User: The target is a bacterial protein of the carboxymuconolactone decarboxylase family, and the binder is an 89-residue minibinder.

Target sequence: MIPKRYQRMHDRYPEFMQAYEAMGHAARRAGPLSDREVALVKLAISLGAGLEGAAHSHCRKAREAGCTADDLRHVAMLSAPTIGFPTMMRGLSWVEDVVNKTEGDAD

Starting binder: SLQEELTRALDHLNPELDLMDLELRMLSAMIEEEEARGGPAAAAGTRAYRRAVREERRALKRKIHALEDELYAEIRRQRRARRSGGSSQ

The two are predicted to dock like this:
């Protein structure tokens, strides 16, 4: 029932998925960006690509890396000139999904 | 640790959500084409499958939210332990 599509790729093509995950680790380490900067960039890419699951994951990782709730809201709002206001509002709602769970703890 | 287990679970479930969203967009395009060719009845099976994927998506979101709540509760517990007694680094 639940999460069979992603897990099926790991089961059927483990070498490909290992390489895909290794590429992600290599990309993270390829340059000088801090953990904070990496998290914000990955959030922005997820919002631009319209990937709700990825956006949620990157919001969590950004909060763990020290980004504030307002940092993440700002990333979403910066997207509007590039991807349009309705798409920005969608991305902002995904940011709010995460920050509303954590805002009382750290900000 | 419990935090690591919850994070790994969420890291597997969030990509599944994105794959379901892609599939829903594809099913909606298929329905539009099938109905244009043969009217509403031509897409009945595809509509039934899209409905099933939508329900699966709702269930997945509920599970993700429950795991998030557990994760943030565990993070708060770890923060309290560090403040009170200098837990491990």
């Amino acid at each position: 029932m639940i999460p069979k599509r992603y897990q099926r790729m790991h089961d059927r093509y483990p070498e490909f998925m290992q390489a895909y995950e290794a590429m992600g680790h290599a990309a993270r380490r390829a340059g000088p960006l801090s953990d904070r900067e990496v998290a914000l960039v990955k959030l922005a890419i997820s919002l631009g690509a319209g990937l709700e699951g990825a956006a949620h994951s990157h919001c969590r990782k950004a909060r763990e890396a020290g980004c504030t709730a307002d940092d993440l809201r700002h990333v979403a709002m910066l997207s509007a000139p590039t991807i349009g206001f309705p798409t920005m509002m969608r991305g902002l709602s995904w940011v709010e999904d995460v920050v509303n769970k954590t805002e009382g703890d750290a900000d | 640790s419990l935090q690591e287990e919850l994070t790994r679970a969420l890291d597997h479930l969030n990509p599944e959500l994105d794959l379901m969203d892609l599939e829903l967009r594809m099913l909606s395009a298929m329905i539009e084409e099938e109905e244009a060719r043969g009217g509403p009845a031509a897409a009945a099976g595809t509509r039934a499958y899209r409905r099933a994927v939508r329900e699966e998506r709702r269930a997945l979101k509920r599970k993700i939210h429950a795991l998030e709540d557990e994760l943030y509760a565990e993070i708060r517990r770890q923060r309290r332990a560090r403040r009170s007694g200098g837990s491990s680094q």

What does the site look like?

Expert: It includes the target's N-terminal stretch around R5 and Y6, a helix carrying E52, G53, H56, S57, R60 and K61, and another bearing K101. The binder meets it with helices 1 and 2. All structures and binding effects here are computed, with no experimental measurements behind them. Each step mutates the current lead, the best design so far, and residues belong to the binder unless identified as the target's.

User: What does L17V+K63R do?

Expert: Predicted binding is about unchanged, so the starting design remains the current lead. On helix 1, L17 rests against target E52, which the shorter valine only grazes. On helix 2, R63 picks up target M1. E56 gains a salt bridge to target K4, while E16 loses its hydrogen bond to the backbone of target Y6, so the changes may cancel.

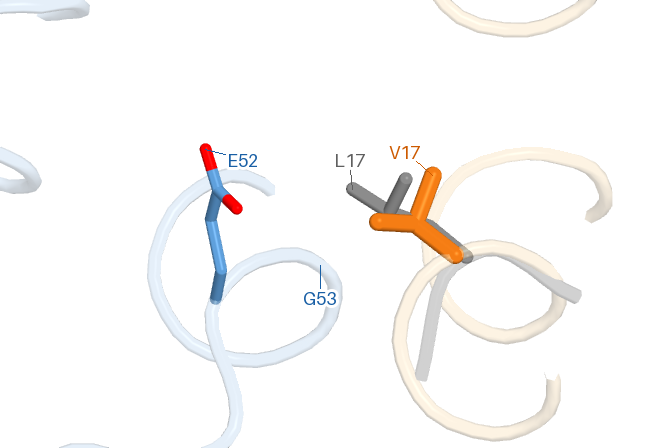
L17V beside target E52 and G53, with the old side chain gray, the new one orange and target residues blue. These views use one predicted model apiece and draw its polar contacts as dashes; the discussion ignores those that don't recur across predictions.

User: And R25D+Y49A?

Expert: There is no clear predicted gain or loss, and neither mutation is kept. Position 25 on helix 1 has no lasting target contact with either charge, and alanine removes only a glancing contact between Y49, on helix 2, and target R5. Both positions seem peripheral.

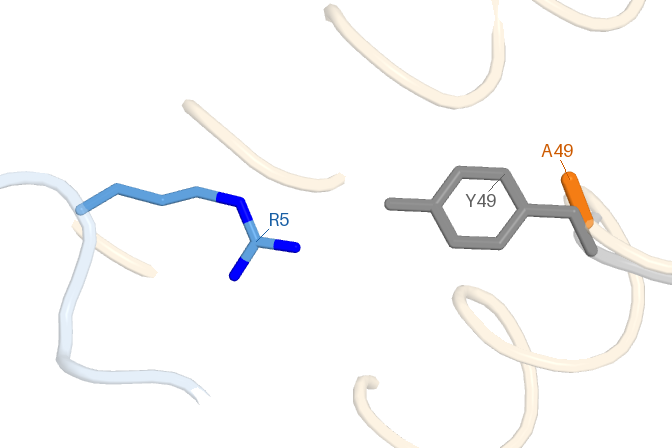
Y49A near target R5.

User: How does M20E+V53Y fare?

Expert: Predicted binding is far weaker, and the pair is dropped. M20 on helix 1 and V53 on helix 2 both brush target R5 beforehand. The variant cannot be placed reliably, so its contacts are unknown. A new charge and a bulky ring might disturb the packing there.

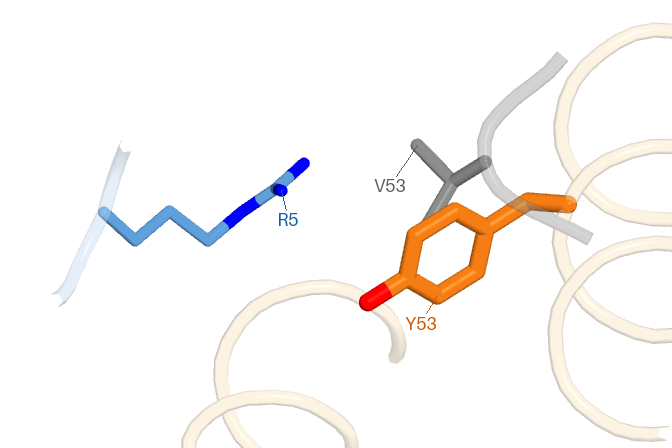
V53Y near target R5, with the variant overlaid on the earlier design's pose.

User: What about L10K+D11S?

Expert: This step is predicted to impair binding severely and is discarded. In the current lead, these helix 1 residues meet a basic patch: L10 leans on target R60, and D11 pairs with target K61. No dependable arrangement emerges for the variant, but adding a positive charge while removing a negative one plausibly suits that patch poorly.

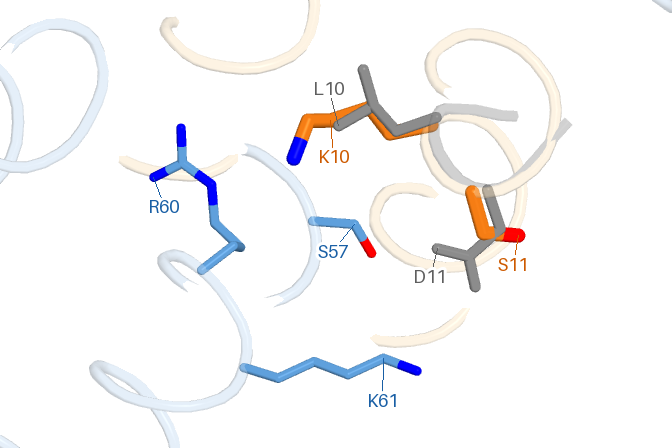
L10K+D11S with target S57, R60 and K61.

User: What happens with V53I+H65N?

Expert: Predicted binding is improved, and this becomes the current lead. On helix 2, H65 hardly reaches target K101, whereas N65 makes a backbone-mediated hydrogen bond with it. I53, like the valine, only skims target R5. The new bond is a possible explanation, though the two mutations are not tested separately.

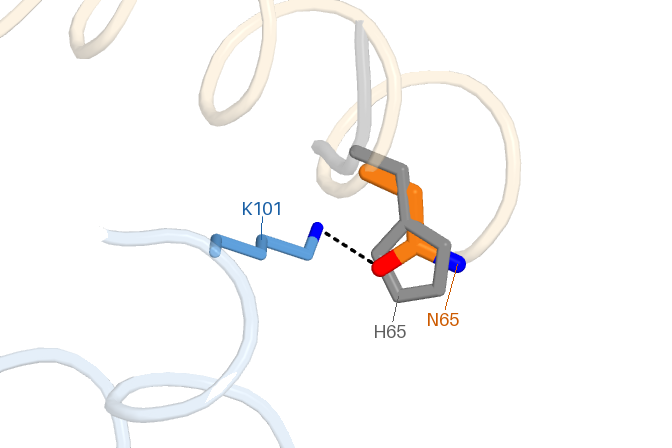
H65N beside target K101.

User: And E16L+M20G?

Expert: The result is a large predicted loss, so the current lead stands. E16 on helix 1 hydrogen-bonds to the backbone of target R5 and Y6 and forms a salt bridge with that arginine, which M20 also contacts. Leucine cannot supply those polar bonds, and glycine removes a side chain and tends to loosen helices. Either could matter, as the variant has no trustworthy placement.

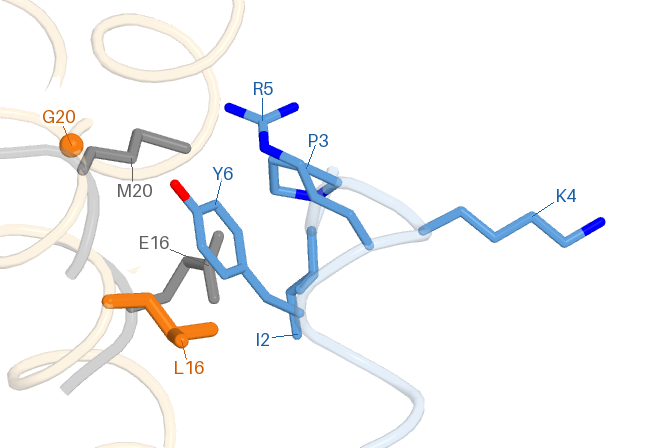
E16L+M20G with target I2 through Y6.

User: What does L13A+M20I give?

Expert: It is expected to be a stronger binder, and both mutations carry forward. On helix 1, A13 retains little of the leucine's contact with target P3, while I20 stays against target R5. Elsewhere, N14 settles against target S57, L17 against target G53, and R79 pairs with target D105. The helix may seat better, but neither mutation can be credited alone.

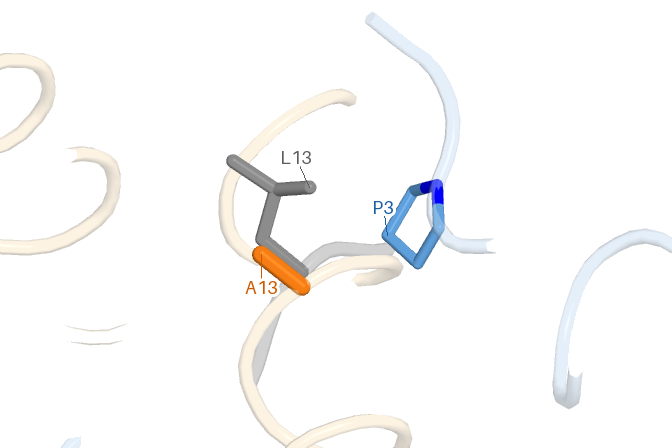
L13A beside target P3.

User: How about E23R+Y72I?

Expert: Predicted binding is reduced, and the pair is set aside. On helix 1, E23's salt bridge to target R5 gives way to two neighbouring positive charges, and E16 loses its own bridge to that arginine. On helix 2, I72 keeps the tyrosine's contacts with target K101 and T102, making the charge reversal the likelier cause.

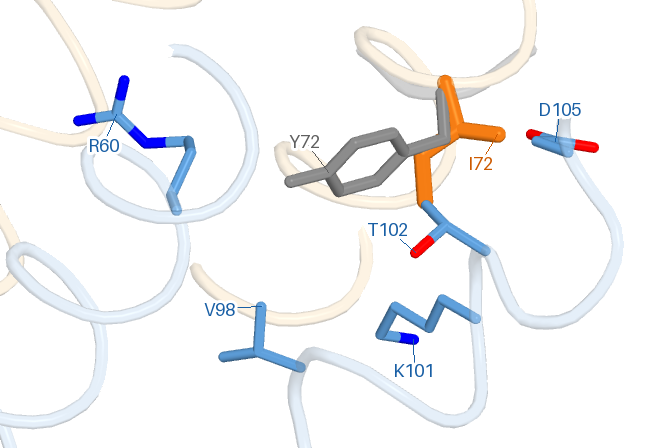
Y72I among target R60, V98, K101, T102 and D105.

User: And E16I+E68R?

Expert: Predicted binding is weaker, so neither is retained. I16 lies against target I2 and Y6 but gives up the glutamate's backbone hydrogen bonds and salt bridge. On helix 2, R68 trades a salt bridge with target K101 for a hydrogen bond to target H56 and contact with target D97 and V98. The new contacts apparently fail to repay the lost ones.

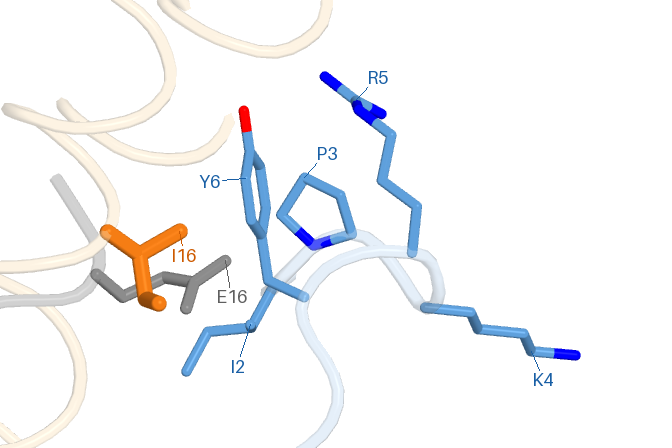
E16I with target I2 through Y6.

User: What comes of L17R+K63M?

Expert: Predicted binding is sharply reduced, leaving the current lead in place. R17 still touches target E52 and hydrogen-bonds to target H56, but loses the leucine's contact with target G53. H12 and P15 both come away from target Y6. Position 63 gives up only a faint contact with target M1, so the long arginine may be displacing helix 1.

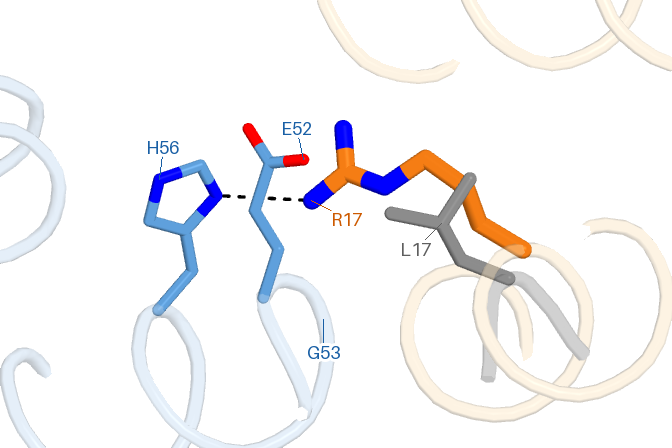
L17R with target E52, G53 and H56.

User: What about E68G+D69E?

Expert: Predicted binding is essentially unchanged, and the pair is not adopted. Both helix 2 positions lose their salt bridges to target K101, although E69 still lies against it and N14 gains a hydrogen bond to target H56. Those bridges seem dispensable, or else the new contacts compensate.

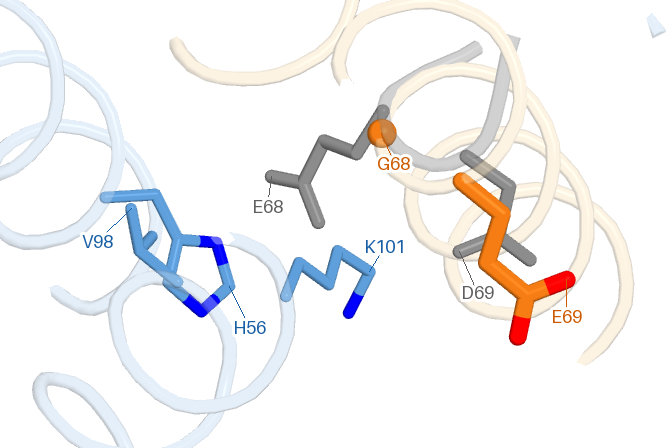
E68G+D69E with target H56, V98 and K101.

User: And N14R+P15K?

Expert: This is expected to be a much weaker binder and is not kept. On helix 1, R14 adds target H56 to the asparagine's contacts with target G53 and S57. K15 touches target Y6 as the proline does and adds a hydrogen bond. However, L10, D11 and L17 lose their contacts with target R60, K61 and G53, respectively, suggesting that the longer side chains unseat their neighbours.

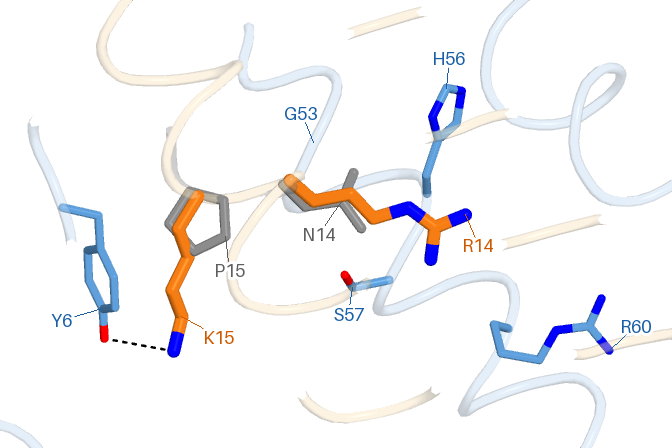
N14R+P15K with target Y6, G53, H56, S57 and R60.

User: How does R57D+K61A turn out?

Expert: It brings a large predicted loss and is dropped. The binder's R57 and K61, on helix 2, both form salt bridges with target E52. The variant's position is uncertain, but removing both positive charges and introducing an acid probably makes that glutamate hard to accommodate.

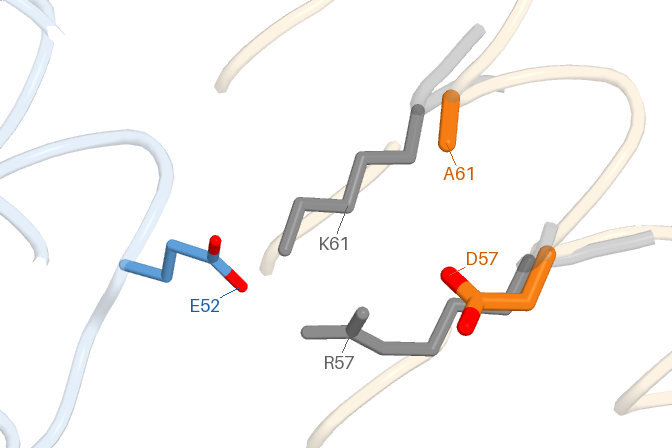
R57D+K61A beside target E52.

User: What does T7E+K63R do?

Expert: It is predicted to improve binding and becomes the current lead. The local contacts do not explain why: position 7 on helix 1 goes from grazing target R60 to sitting near the like-charged target E64, and R63 loses the lysine's slight contact with target M1. Elsewhere, the binder's K61 gains a salt bridge to target D97 and E16 meets target K4, while D69's bridge and N65's backbone-mediated bond to target K101 disappear. The benefit may be indirect.

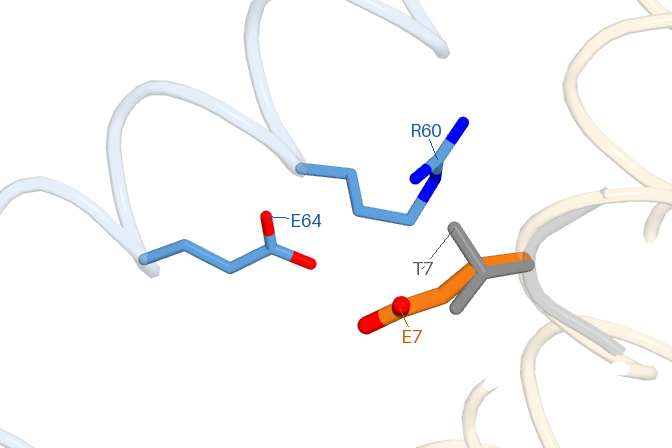
T7E near target R60 and E64.

User: And E16I+E68D?

Expert: Predicted binding is much weaker, so the current lead holds. I16 again exchanges the polar bonds to target R5 and Y6 for contact with target I2 and Y6. The shorter D68 still touches target K101 but loses that salt bridge and a hydrogen bond to target H56. Since glycine at 68 is tolerated in an earlier pairing, suspicion falls mainly on position 16.

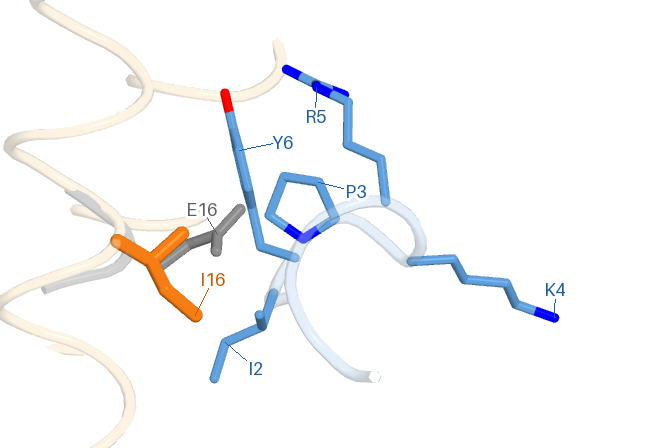
E16I alongside target I2, P3, K4, R5 and Y6.

User: What about E16Q+L17Y?

Expert: The pair is predicted to impair binding greatly and is discarded. Q16 stays against target K4 but, despite its similar size, keeps neither the backbone hydrogen bonds nor the salt bridge. Y17 hydrogen-bonds to target E52 and leaves target G53, while R57 loses its bridge to target E52. Both the missing charge and the bulky ring may contribute.

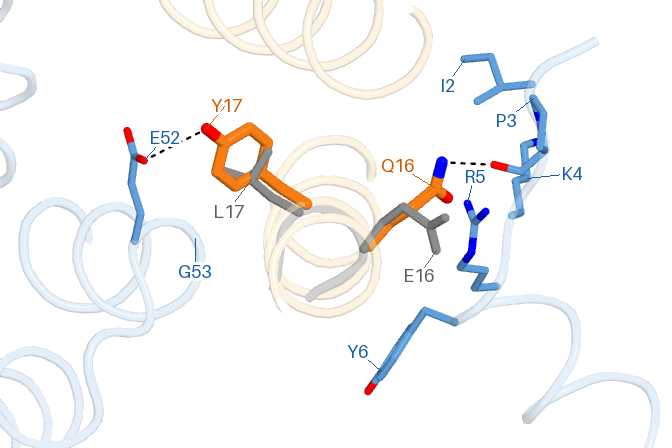
E16Q+L17Y with target I2 through Y6, E52 and G53.

User: How does N65E+E68N fare?

Expert: Predicted binding is reduced, and neither mutation stays. N65's hydrogen bond to target K101 dwindles to a light touch with glutamate. N68 remains against that lysine but loses the salt bridge and the hydrogen bond to target H56. D69 regains its bridge to target K101, apparently too little to offset changes at both positions.

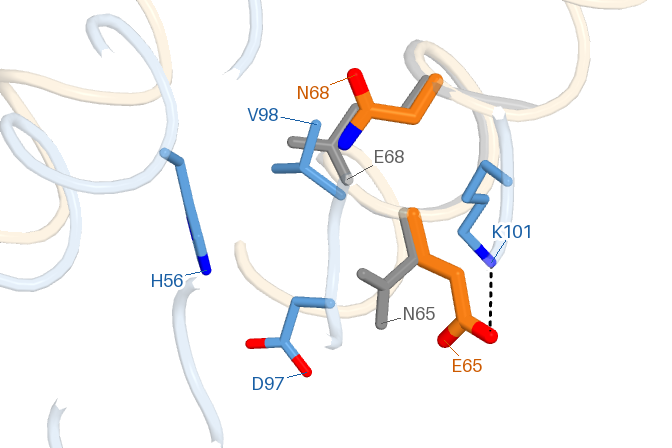
N65E+E68N with target H56, D97, V98 and K101.

User: And E7N+R57Y?

Expert: The predicted loss is large, so the pair is left behind. N7 removes the like-charge pairing with target E64 and hydrogen-bonds to target R60, which looks favorable. But Y57 offers target E52 a hydrogen bond in place of a salt bridge, and H12 loses contact with target Y6 and Q7. Losing the arginine's charge plausibly outweighs any benefit at 7.

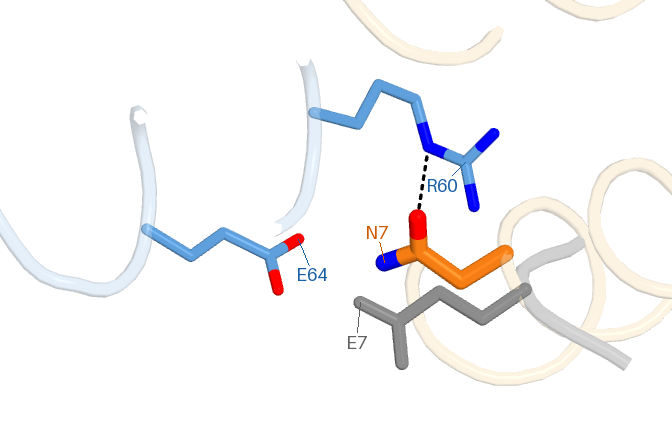
E7N near target R60 and E64.

User: What happens with D11E+D18Y?

Expert: Predicted binding is far weaker, and the current lead is retained. D11 bridges to target R60 and K61, while D18, also on helix 1, hydrogen-bonds to the backbone of target E52, G53 and A54. Aspartate is well suited to capping the exposed amides at such a helix start. The variant yields no reliable complex, but because D11E preserves charge, loss of that cap is the likelier explanation.

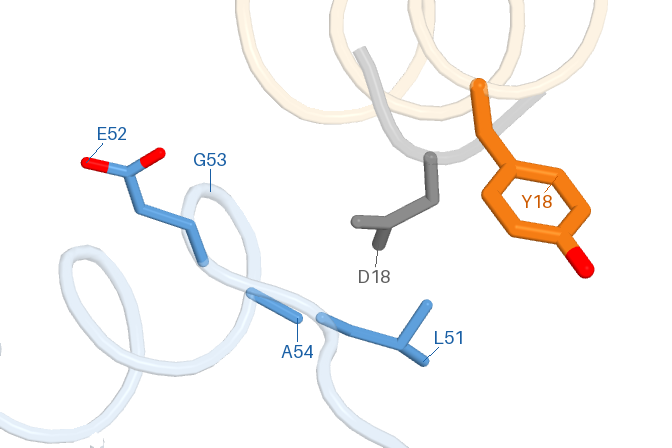
D18Y with target L51, E52, G53 and A54.

User: Which design is best overall?

Expert: The one carrying T7E+L13A+M20I+V53I+K63R+H65N. Its predicted binding is far stronger than the starting design's, and its interface is modelled with confidence.

Its sequence: SLQEELERALDHANPELDLIDLELRMLSAMIEEEEARGGPAAAAGTRAYRRAIREERRALKRRINALEDELYAEIRRQRRARRSGGSSQ

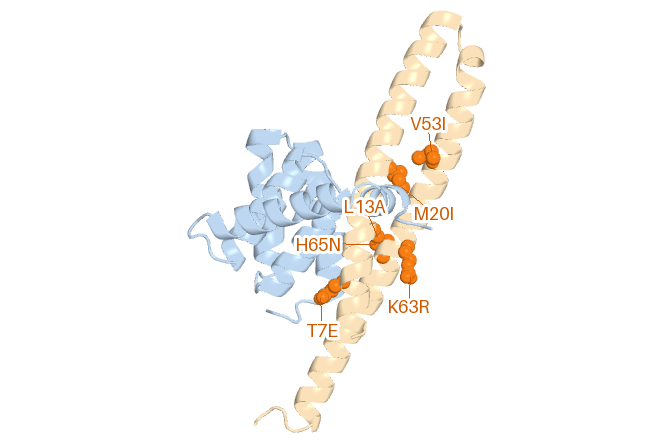
The whole final complex, with the target pale blue, the binder pale orange and side chains that differ from the start as orange spheres.

User: What does this target want from a binder?

Expert: The predictions favor two acidic anchors on helix 1: glutamate at 16 for the backbone of target R5 and Y6, and aspartate at 18 for the backbone of target E52 through A54. Around them, they favor complementary charges, with D11 facing target R60 and K61, E23 facing target R5, and the binder's R57 and K61 facing target E52. Because the mutations come in pairs, these individual roles are inferences.

Moderately sized side chains appear to suit the packing: leucine at 10 and 17, asparagine at 14 and proline at 15. Alanine at 13 with isoleucine at 20 is favored, as is isoleucine at 53 with asparagine at 65. So is E7 with R63, for unclear reasons. Positions 25 and 49, and the salt bridges to target K101, look more forgiving.

The predictions argue against neutral replacements at 16, bulky residues at 14, 15, 17 or 18, positive charges beside target R5 or R60, and removing the basic partners of target E52. A new hydrogen bond is no assurance of a predicted gain when established contacts are lost along with it.